Researcher: The target is an EthD domain-containing protein from Trichoderma, and the binder is an 86-residue minibinder. How does the starting design sit?

Target: MSNGQILLKRNPIFNDKDKDFYASWENEHGQQALPWALATGVVYYAQSNDPNFSTDDWDGAIEYNVDPSASTVANSPSREAASAAYYKEQILVDERRLFIGDASSHSKHVPGRTVSGKKVVMIENGRATRPIDERWVKLWQEYLDRYTSTQ

Starting design: MTELEKELKELLEERFPDDPEFVEGVMKMVKNLDGPDYRKKEVKEMIEELKKLRKSKKSKEEKQREFRRYLINKLGPFYYKIVADN

Predicted starting complex, target first:
Amino acid sequence: MSNGQILLKRNPIFNDKDKDFYASWENEHGQQALPWALATGVVYYAQSNDPNFSTDDWDGAIEYNVDPSASTVANSPSREAASAAYYKEQILVDERRLFIGDASSHSKHVPGRTVSGKKVVMIENGRATRPIDERWVKLWQEYLDRYTSTQ
Amino acid sequence: MTELEKELKELLEERFPDDPEFVEGVMKMVKNLDGPDYRKKEVKEMIEELKKLRKSKKSKEEKQREFRRYLINKLGPFYYKIVADN
């Protein structure tokens, strides 16, 4: 398994707005992603969101580890459909706000341990490291209900 | 495109003849891997999985589901970018 690191580049609307960018990434986007990431089997998720990030032309990085046995969606077509819809309708929309362009423009996959330094750990040992905002827990549950109730 | 990447694309097209957008999404992800050794390793792993599925006695649909599951397990949440942000 290779869950390398992903370098990320901000949307230019955040040029000279470091506080807004990093706060939105950690506290809004990061929270939005947590119920969904946990469901897909993410057991470790960290952001390298230091404004002094040392990789030229990149604003930060993420890394994560997946354990297939922790996934609640991988063996269920209806839950997989809910996961895909949540990504497309919620996560992707926020990625277009937060990062430049599409995935090939705003991200670059690099080998594990390429990025070092201080990290904000969002998921550890298959659990969120901070309380998840109830807004996102409820929204994810609504997606699950939508797809599992329409069998 | 390297010879390994050409082989990967051909195997993907064989497995997913009716889903050229998925094949393109995987190939875009491969091009976004930084580093020739890193890219080569990941491409070889995908080729080996596709060859393993080719040899199996499973149905076309089962082989397709198993490769998608392989990618979900390999890529986690990033898998959804392949299918939706292509």
């Amino acid at each position: 398994m290779s869950n390398g690191q992903i370098l990320l580049k901000r949307n230019p609307i955040f040029n000279d707005k470091d506080k807004d960018f990093y706060a939105s990434w950690e506290n809004e986007h990061g929270q939005q992603a947590l119920p969904w990431a946990l469901a897909t089997g993410v057991v470790y998720y960290a952001q390298s969101n230091d404004p002094n990030f040392s990789t030229d032309d990149w604003d930060g990085a993420i890394e994560y580890n997946v354990d297939p046995s922790a996934s609640t969606v991988a063996n269920s077509p209806s839950r997989e459909a809910a996961s895909a819809a949540y990504y497309k309708e919620q996560i992707l929309v926020d990625e277009r706000r937060l990062f430049i362009g599409d995935a090939s423009s705003h991200s670059k996959h690099v080998p594990g341990r390429t990025v070092s330094g201080k990290k904000v750990v969002m998921i550890e040992n298959g659990r969120a490291t901070r309380p998840i905002d109830e807004r996102w827990v409820k929204l994810w549950q609504e997606y699950l209900d939508r797809y599992t109730s329409t069998q | 495109m390297t010879e390994l990447e050409k082989e990967l694309k051909e195997l993907l097209e064989e497995r997913f003849p009716d889903d050229p957008e998925f094949v393109e999404g995987v190939m875009k992800m491969v091009k976004n891997l930084d580093g020739p050794d890193y890219r080569k390793k990941e491409v070889k792993e995908m080729i080996e999985e596709l060859k393993k599925l080719r040899k199996s006695k499973k149905s076309k649909e089962e082989k397709q589901r198993e490769f998608r599951r392989y990618l979900i397990n390999k890529l986690g949440p990033f898998y959804y970018k392949i299918v939706a942000d292509n």

Modeller: The structures and binding outcomes here are all computed, not measured. Binder Asn32 and Asp34 pair backbone to backbone with the target strand at His109, with binder Tyr38 alongside. Around the binder's fifth helix, Pro77 and Tyr80 rest against target Trp36, while Lys81 and Asp85 form salt bridges with target Glu95 and Arg96.

Researcher: What does Q64K do, in the binder's fourth helix?

Modeller: Predicted binding is reduced. Neither glutamine nor lysine keeps steady contact with the target. Binder Asn32 loses a hydrogen bond to target Ser107, but nothing local explains the result. The starting design remains the current lead.

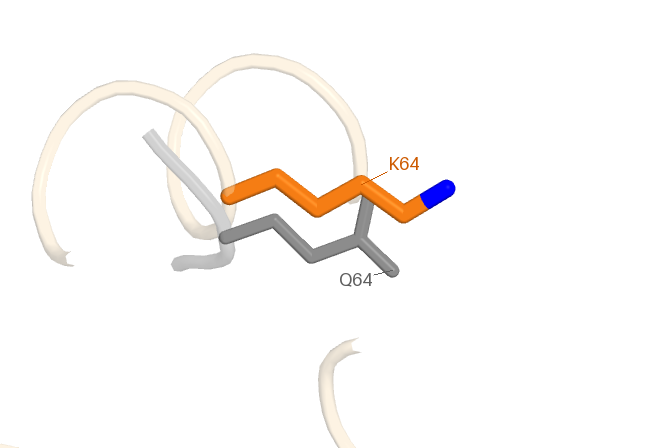
Q64K, with no target residue near enough to draw; close-ups show old side chains in gray, new ones in orange and target residues in blue. Only one of the repeated predictions is pictured each time, with dashes for its possible hydrogen bonds; the text follows the consensus of the predictions, so the two can differ.

Researcher: And D34A+K81R?

Modeller: The pair is predicted to impair binding greatly. Alanine in the binder's loop loses the backbone pairing with target His109 and contact with Lys108. Arginine keeps the salt bridge to target Glu95 but lacks lysine's hydrogen bond to His106. Either loss could matter.

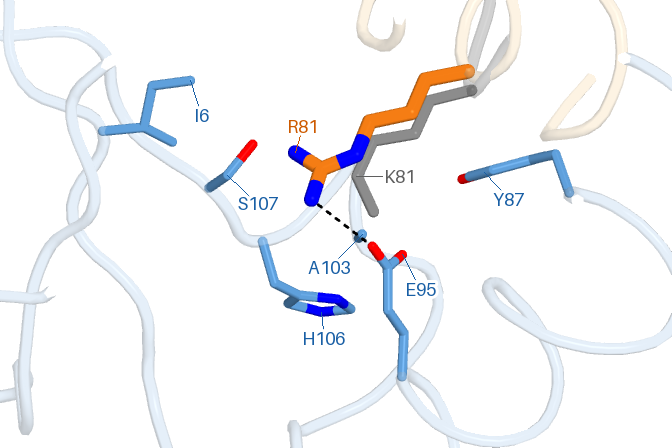
K81R near target Tyr87, Glu95 and His106.

Researcher: What about Y38D, in the third helix?

Modeller: That is computed to be highly unfavorable. Tyrosine lies against target His109, Val110 and Pro111, whereas aspartate makes no lasting contact. A short, charged group probably cannot replace a broad ring on this largely nonpolar patch.

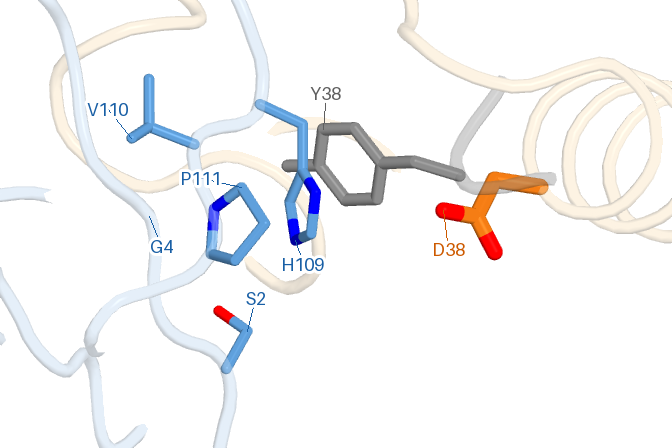
Y38D beside target His109, Val110 and Pro111.

Researcher: How does D34T fare?

Modeller: Predicted binding is reduced. Threonine keeps aspartate's contacts and adds a hydrogen bond to the backbone of target His109, while binder Asn32 loses one to Ser107. The contacts give no clear reason for the decline.

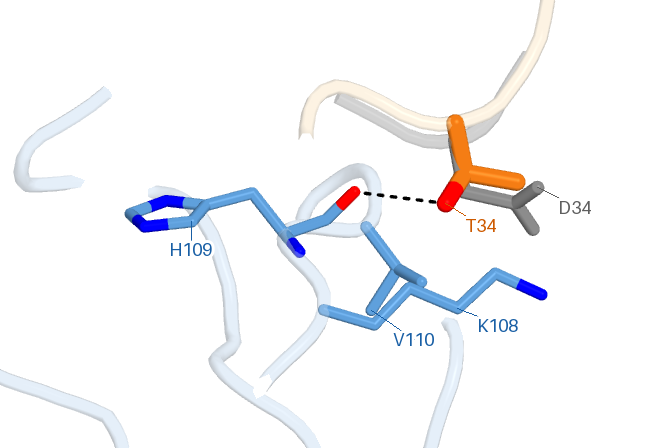
D34T with target Lys108, His109 and Val110.

Researcher: Suppose the candidate carries P77A+D85E.

Modeller: It is predicted to impair binding. Proline nestles against target Trp36, Val42 and Tyr64, but alanine only grazes Tyr64. Glutamate preserves the bridge to target Arg96, though it sits near the similarly charged Asp102. Lost nonpolar contact is a plausible cause, but neither mutation is isolated.

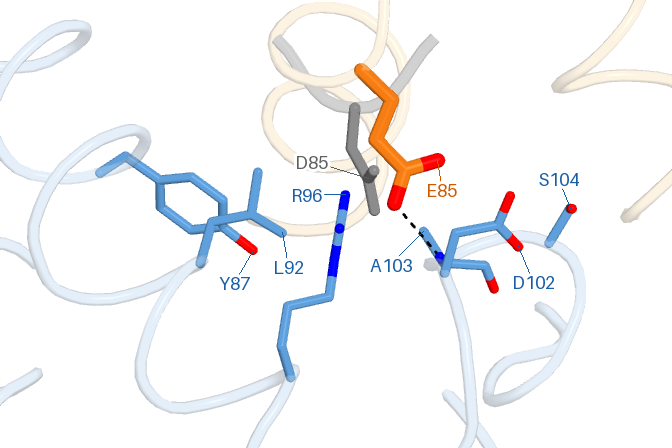
D85E among target Leu92, Arg96, Asp102 and Ala103.

Researcher: What happens with N73H+F78D?

Modeller: The combination is computed to be unfavorable. Histidine touches target Pro68 as asparagine does. Aspartate trades phenylalanine's packing against target Ile6 and His109 for hydrogen bonds to Tyr64 and His109, and binder Lys81 loses its salt bridge. The new bonds may not repay the cost of taking a charge out of water.

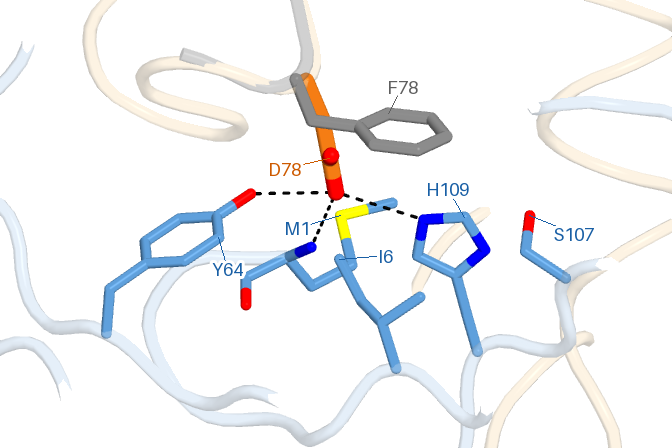
F78D near target Ile6, Tyr64 and His109.

Researcher: And R65F+L75F, both in the fourth helix?

Modeller: Predicted binding is improved, and this becomes the current lead. Binder Phe75 retains leucine's backbone hydrogen bond to target Tyr64 and adds contact with His109. Binder Phe65 brushes target Asn75, where arginine had no steady partner. The pose also shifts, bringing binder Lys28 and Asn32 against target Ser104, so neither ring can take sole credit.

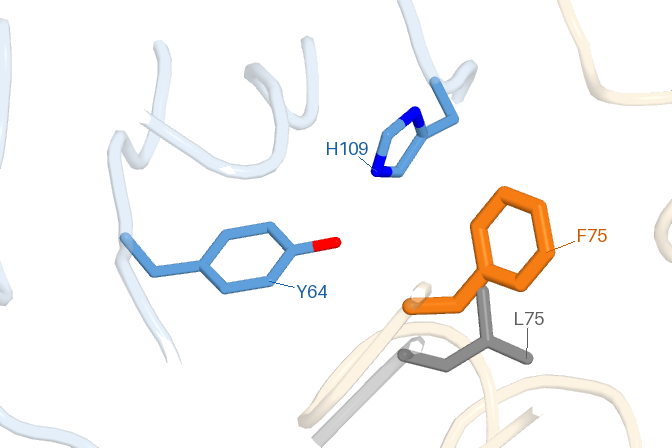
L75F with target Tyr64 and His109.

Researcher: On that background, what does K74V+P77I do?

Modeller: Predicted binding is sharply reduced. Valine loses the backbone hydrogen bond that binder Lys74 makes with target Asn3. Isoleucine keeps proline's contacts with target Trp36 and Tyr64 and adds Val42. Proline's ring may shape the helix in a way isoleucine cannot, though the valine could equally be responsible.

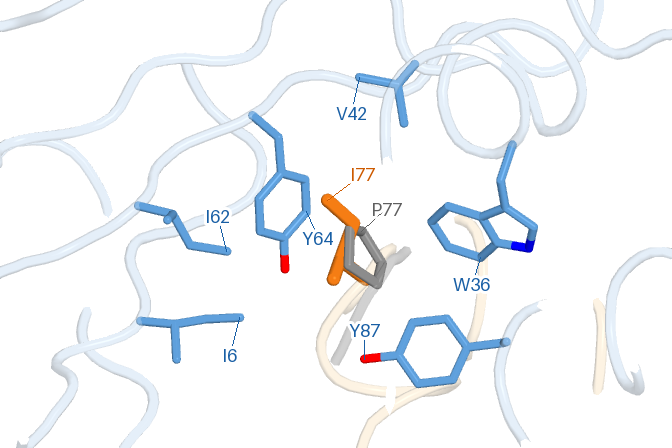
P77I among target Trp36, Val42 and Tyr64.

Researcher: What about D34Q?

Modeller: Predicted binding is essentially unchanged, so the current lead stays. Like aspartate, glutamine touches target Lys108 and Val110 and pairs with the His109 backbone. The negative charge therefore seems dispensable. Threonine's branching close to the backbone may suit this loop less well.

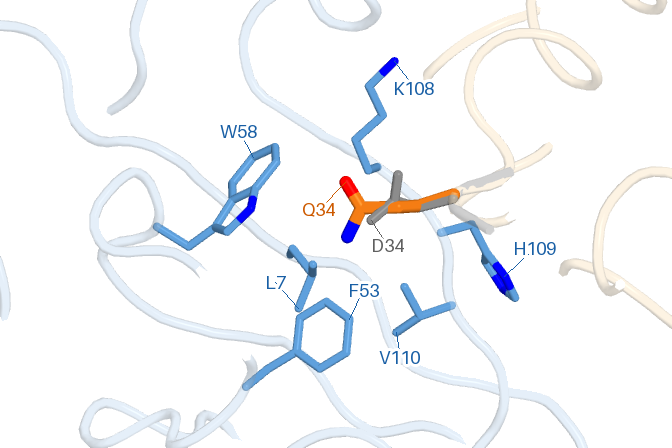
D34Q beside target Lys108, His109 and Val110.

Researcher: How does I72K+P77S compare?

Modeller: It is computed to be unfavorable. Lysine forms a salt bridge with target Glu80, which isoleucine only skims. Serine keeps target Trp36 but exchanges Tyr64 for Tyr87, and binder Tyr80 loses its hydrogen bond to target Ser83. A small polar residue may fill this aromatic site poorly, although the lysine could contribute.

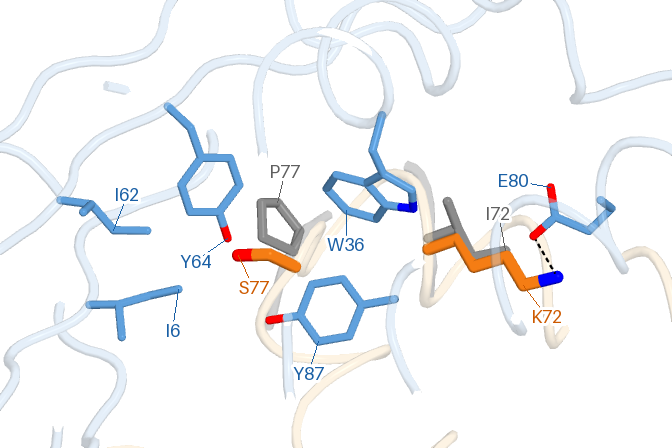
P77S and I72K with target Trp36, Tyr64, Glu80 and Tyr87.

Researcher: And R69M+P77R?

Modeller: This candidate is predicted to impair binding severely. Methionine keeps contact with target Ala74 but gives up the salt bridge to Glu80. Arginine at 77 leaves target Tyr64, hydrogen-bonds to His29, Tyr45 and Tyr87, and bridges to Glu95. That looks attractive, but enclosing a bulky, charged group among aromatic residues may cost more than those bonds return.

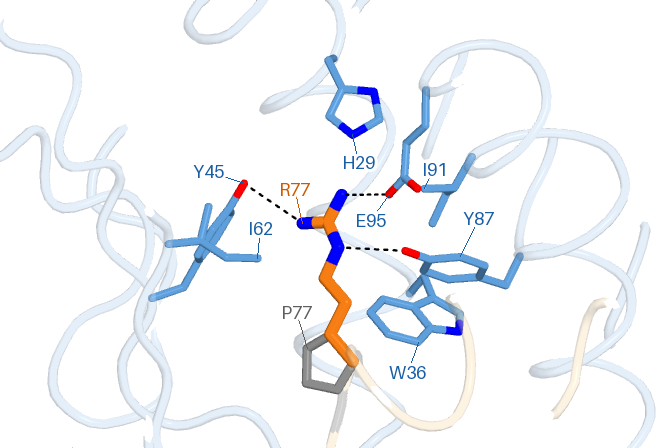
P77R among target His29, Trp36, Tyr45, Tyr87 and Glu95.

Researcher: What does R69I do alone?

Modeller: It is computed to be favorable and becomes the current lead. Isoleucine also stays against target Ala74 and forgoes the Glu80 bridge, while binder Phe65 settles onto target Ala74, Asn75 and Ser76. Nonpolar contact with this loop seems worth more than the bridge. That points toward P77R as the previous candidate's problem, although methionine is not tested alone.

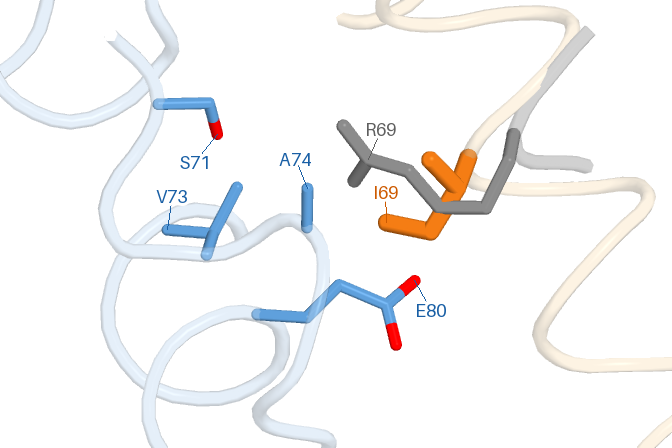
R69I near target Val73, Ala74 and Glu80.

Researcher: What if F75Y adds a hydroxyl?

Modeller: Predicted binding is reduced. Tyrosine keeps the backbone hydrogen bond to target Tyr64 and lies against His109, so no lost contact explains it. The hydroxyl gains no steady hydrogen bond with the target and may be costly to shield from water.

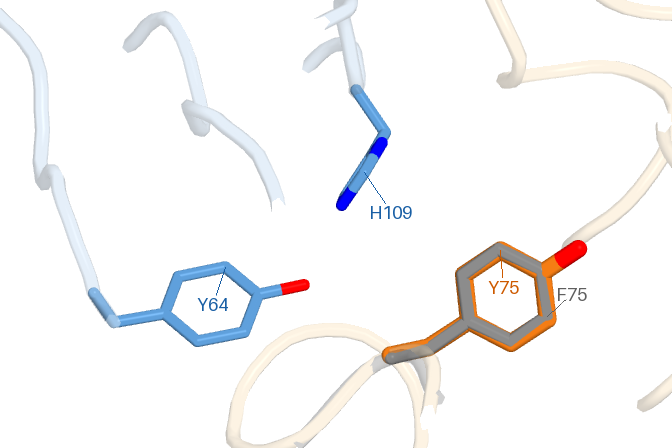
F75Y with target Tyr64 and His109.

Researcher: And L33I+I82M?

Modeller: The pair is predicted to improve binding, and it becomes the current lead. Isoleucine in the loop touches target His109 more lightly than leucine. Methionine in the fifth helix keeps target Ala103 but lets go of Ser104. Nearby, binder Ala84 gains target Lys88 and binder Asp85 gains Asp102, while Asn32 loses hydrogen bonds. These mixed changes do not clearly explain the gain.

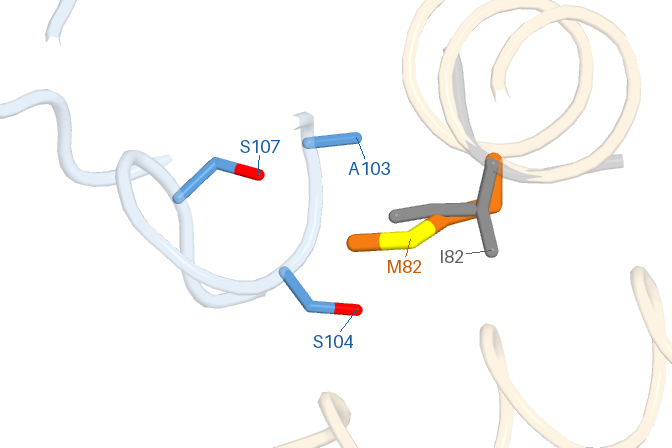
I82M near target Ala103, Ser104 and Ser107.

Researcher: How about I72K+Y80R?

Modeller: That is computed to be very unfavorable. Lysine hydrogen-bonds to the backbone of target Thr40. Arginine bridges to target Glu80 but loses tyrosine's contact with Thr40 and its hydrogen bond to Ser83, and binder Arg68 loses its own Glu80 bridge. The ring probably fits better, though I72K appears in another unfavorable candidate and may share the blame.

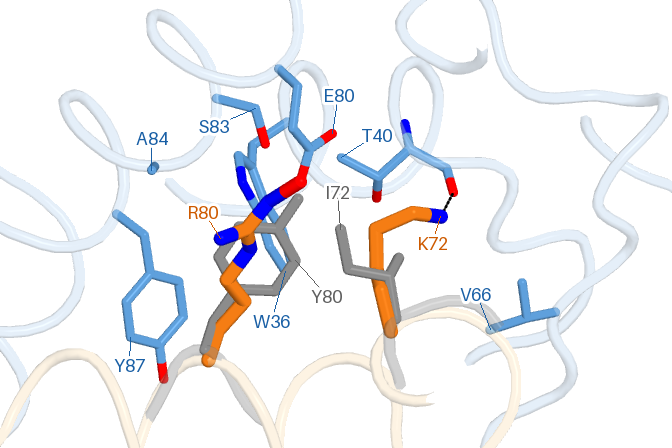
Y80R and I72K with target Trp36, Thr40, Glu80, Ser83 and Tyr87.

Researcher: What does R68Y+A84T give?

Modeller: Predicted binding is reduced. Tyrosine at 68 has no stable target contact, so arginine's salt bridge to target Glu80 disappears. Threonine keeps alanine's contact with target Lys88 and adds Tyr87. The missing bridge is a likely cause, but the mutations are not separated.

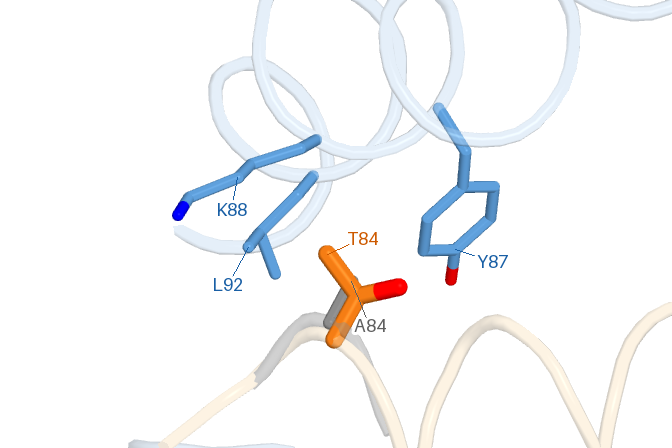
A84T beside target Tyr87, Lys88 and Leu92.

Researcher: Which design comes out best overall?

Modeller: The one carrying L33I+R65F+R69I+L75F+I82M. Its predicted binding is greatly improved over the start, and its interface is modelled with confidence.

Final design: MTELEKELKELLEERFPDDPEFVEGVMKMVKNIDGPDYRKKEVKEMIEELKKLRKSKKSKEEKQFEFRIYLINKFGPFYYKMVADN

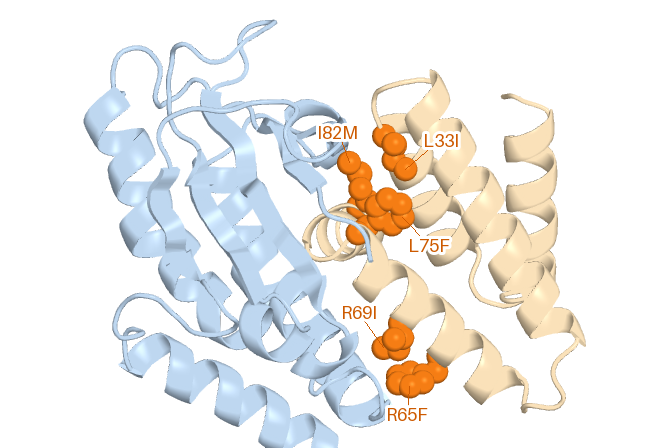
The final complex, with the target in pale blue, the binder in pale orange and side chains that differ from the start as orange spheres.

Researcher: So what does this target want from a binder?

Modeller: The predictions favor backbone pairing from binder positions 32 and 34 to target His109, with aspartate or glutamine at 34, flanked by aromatic Tyr38, Phe75 and Phe78. They favor nonpolar Phe65 and Ile69 against the target loop around Ala74, and compact Pro77 with aromatic Tyr80 against target Trp36. The best design also keeps binder Arg68, Lys81 and Asp85 opposite target Glu80, Glu95 and Arg96.

They disfavor aspartate at 38, threonine at 34 and a hydroxyl on the ring at 75. Replacing Pro77, or putting a charge at 72, 78 or 80, also looks unfavorable, though that evidence comes only from paired mutations. Extra hydrogen bonds and salt bridges do not reliably improve predicted binding, especially where they displace a well-fitted nonpolar side chain.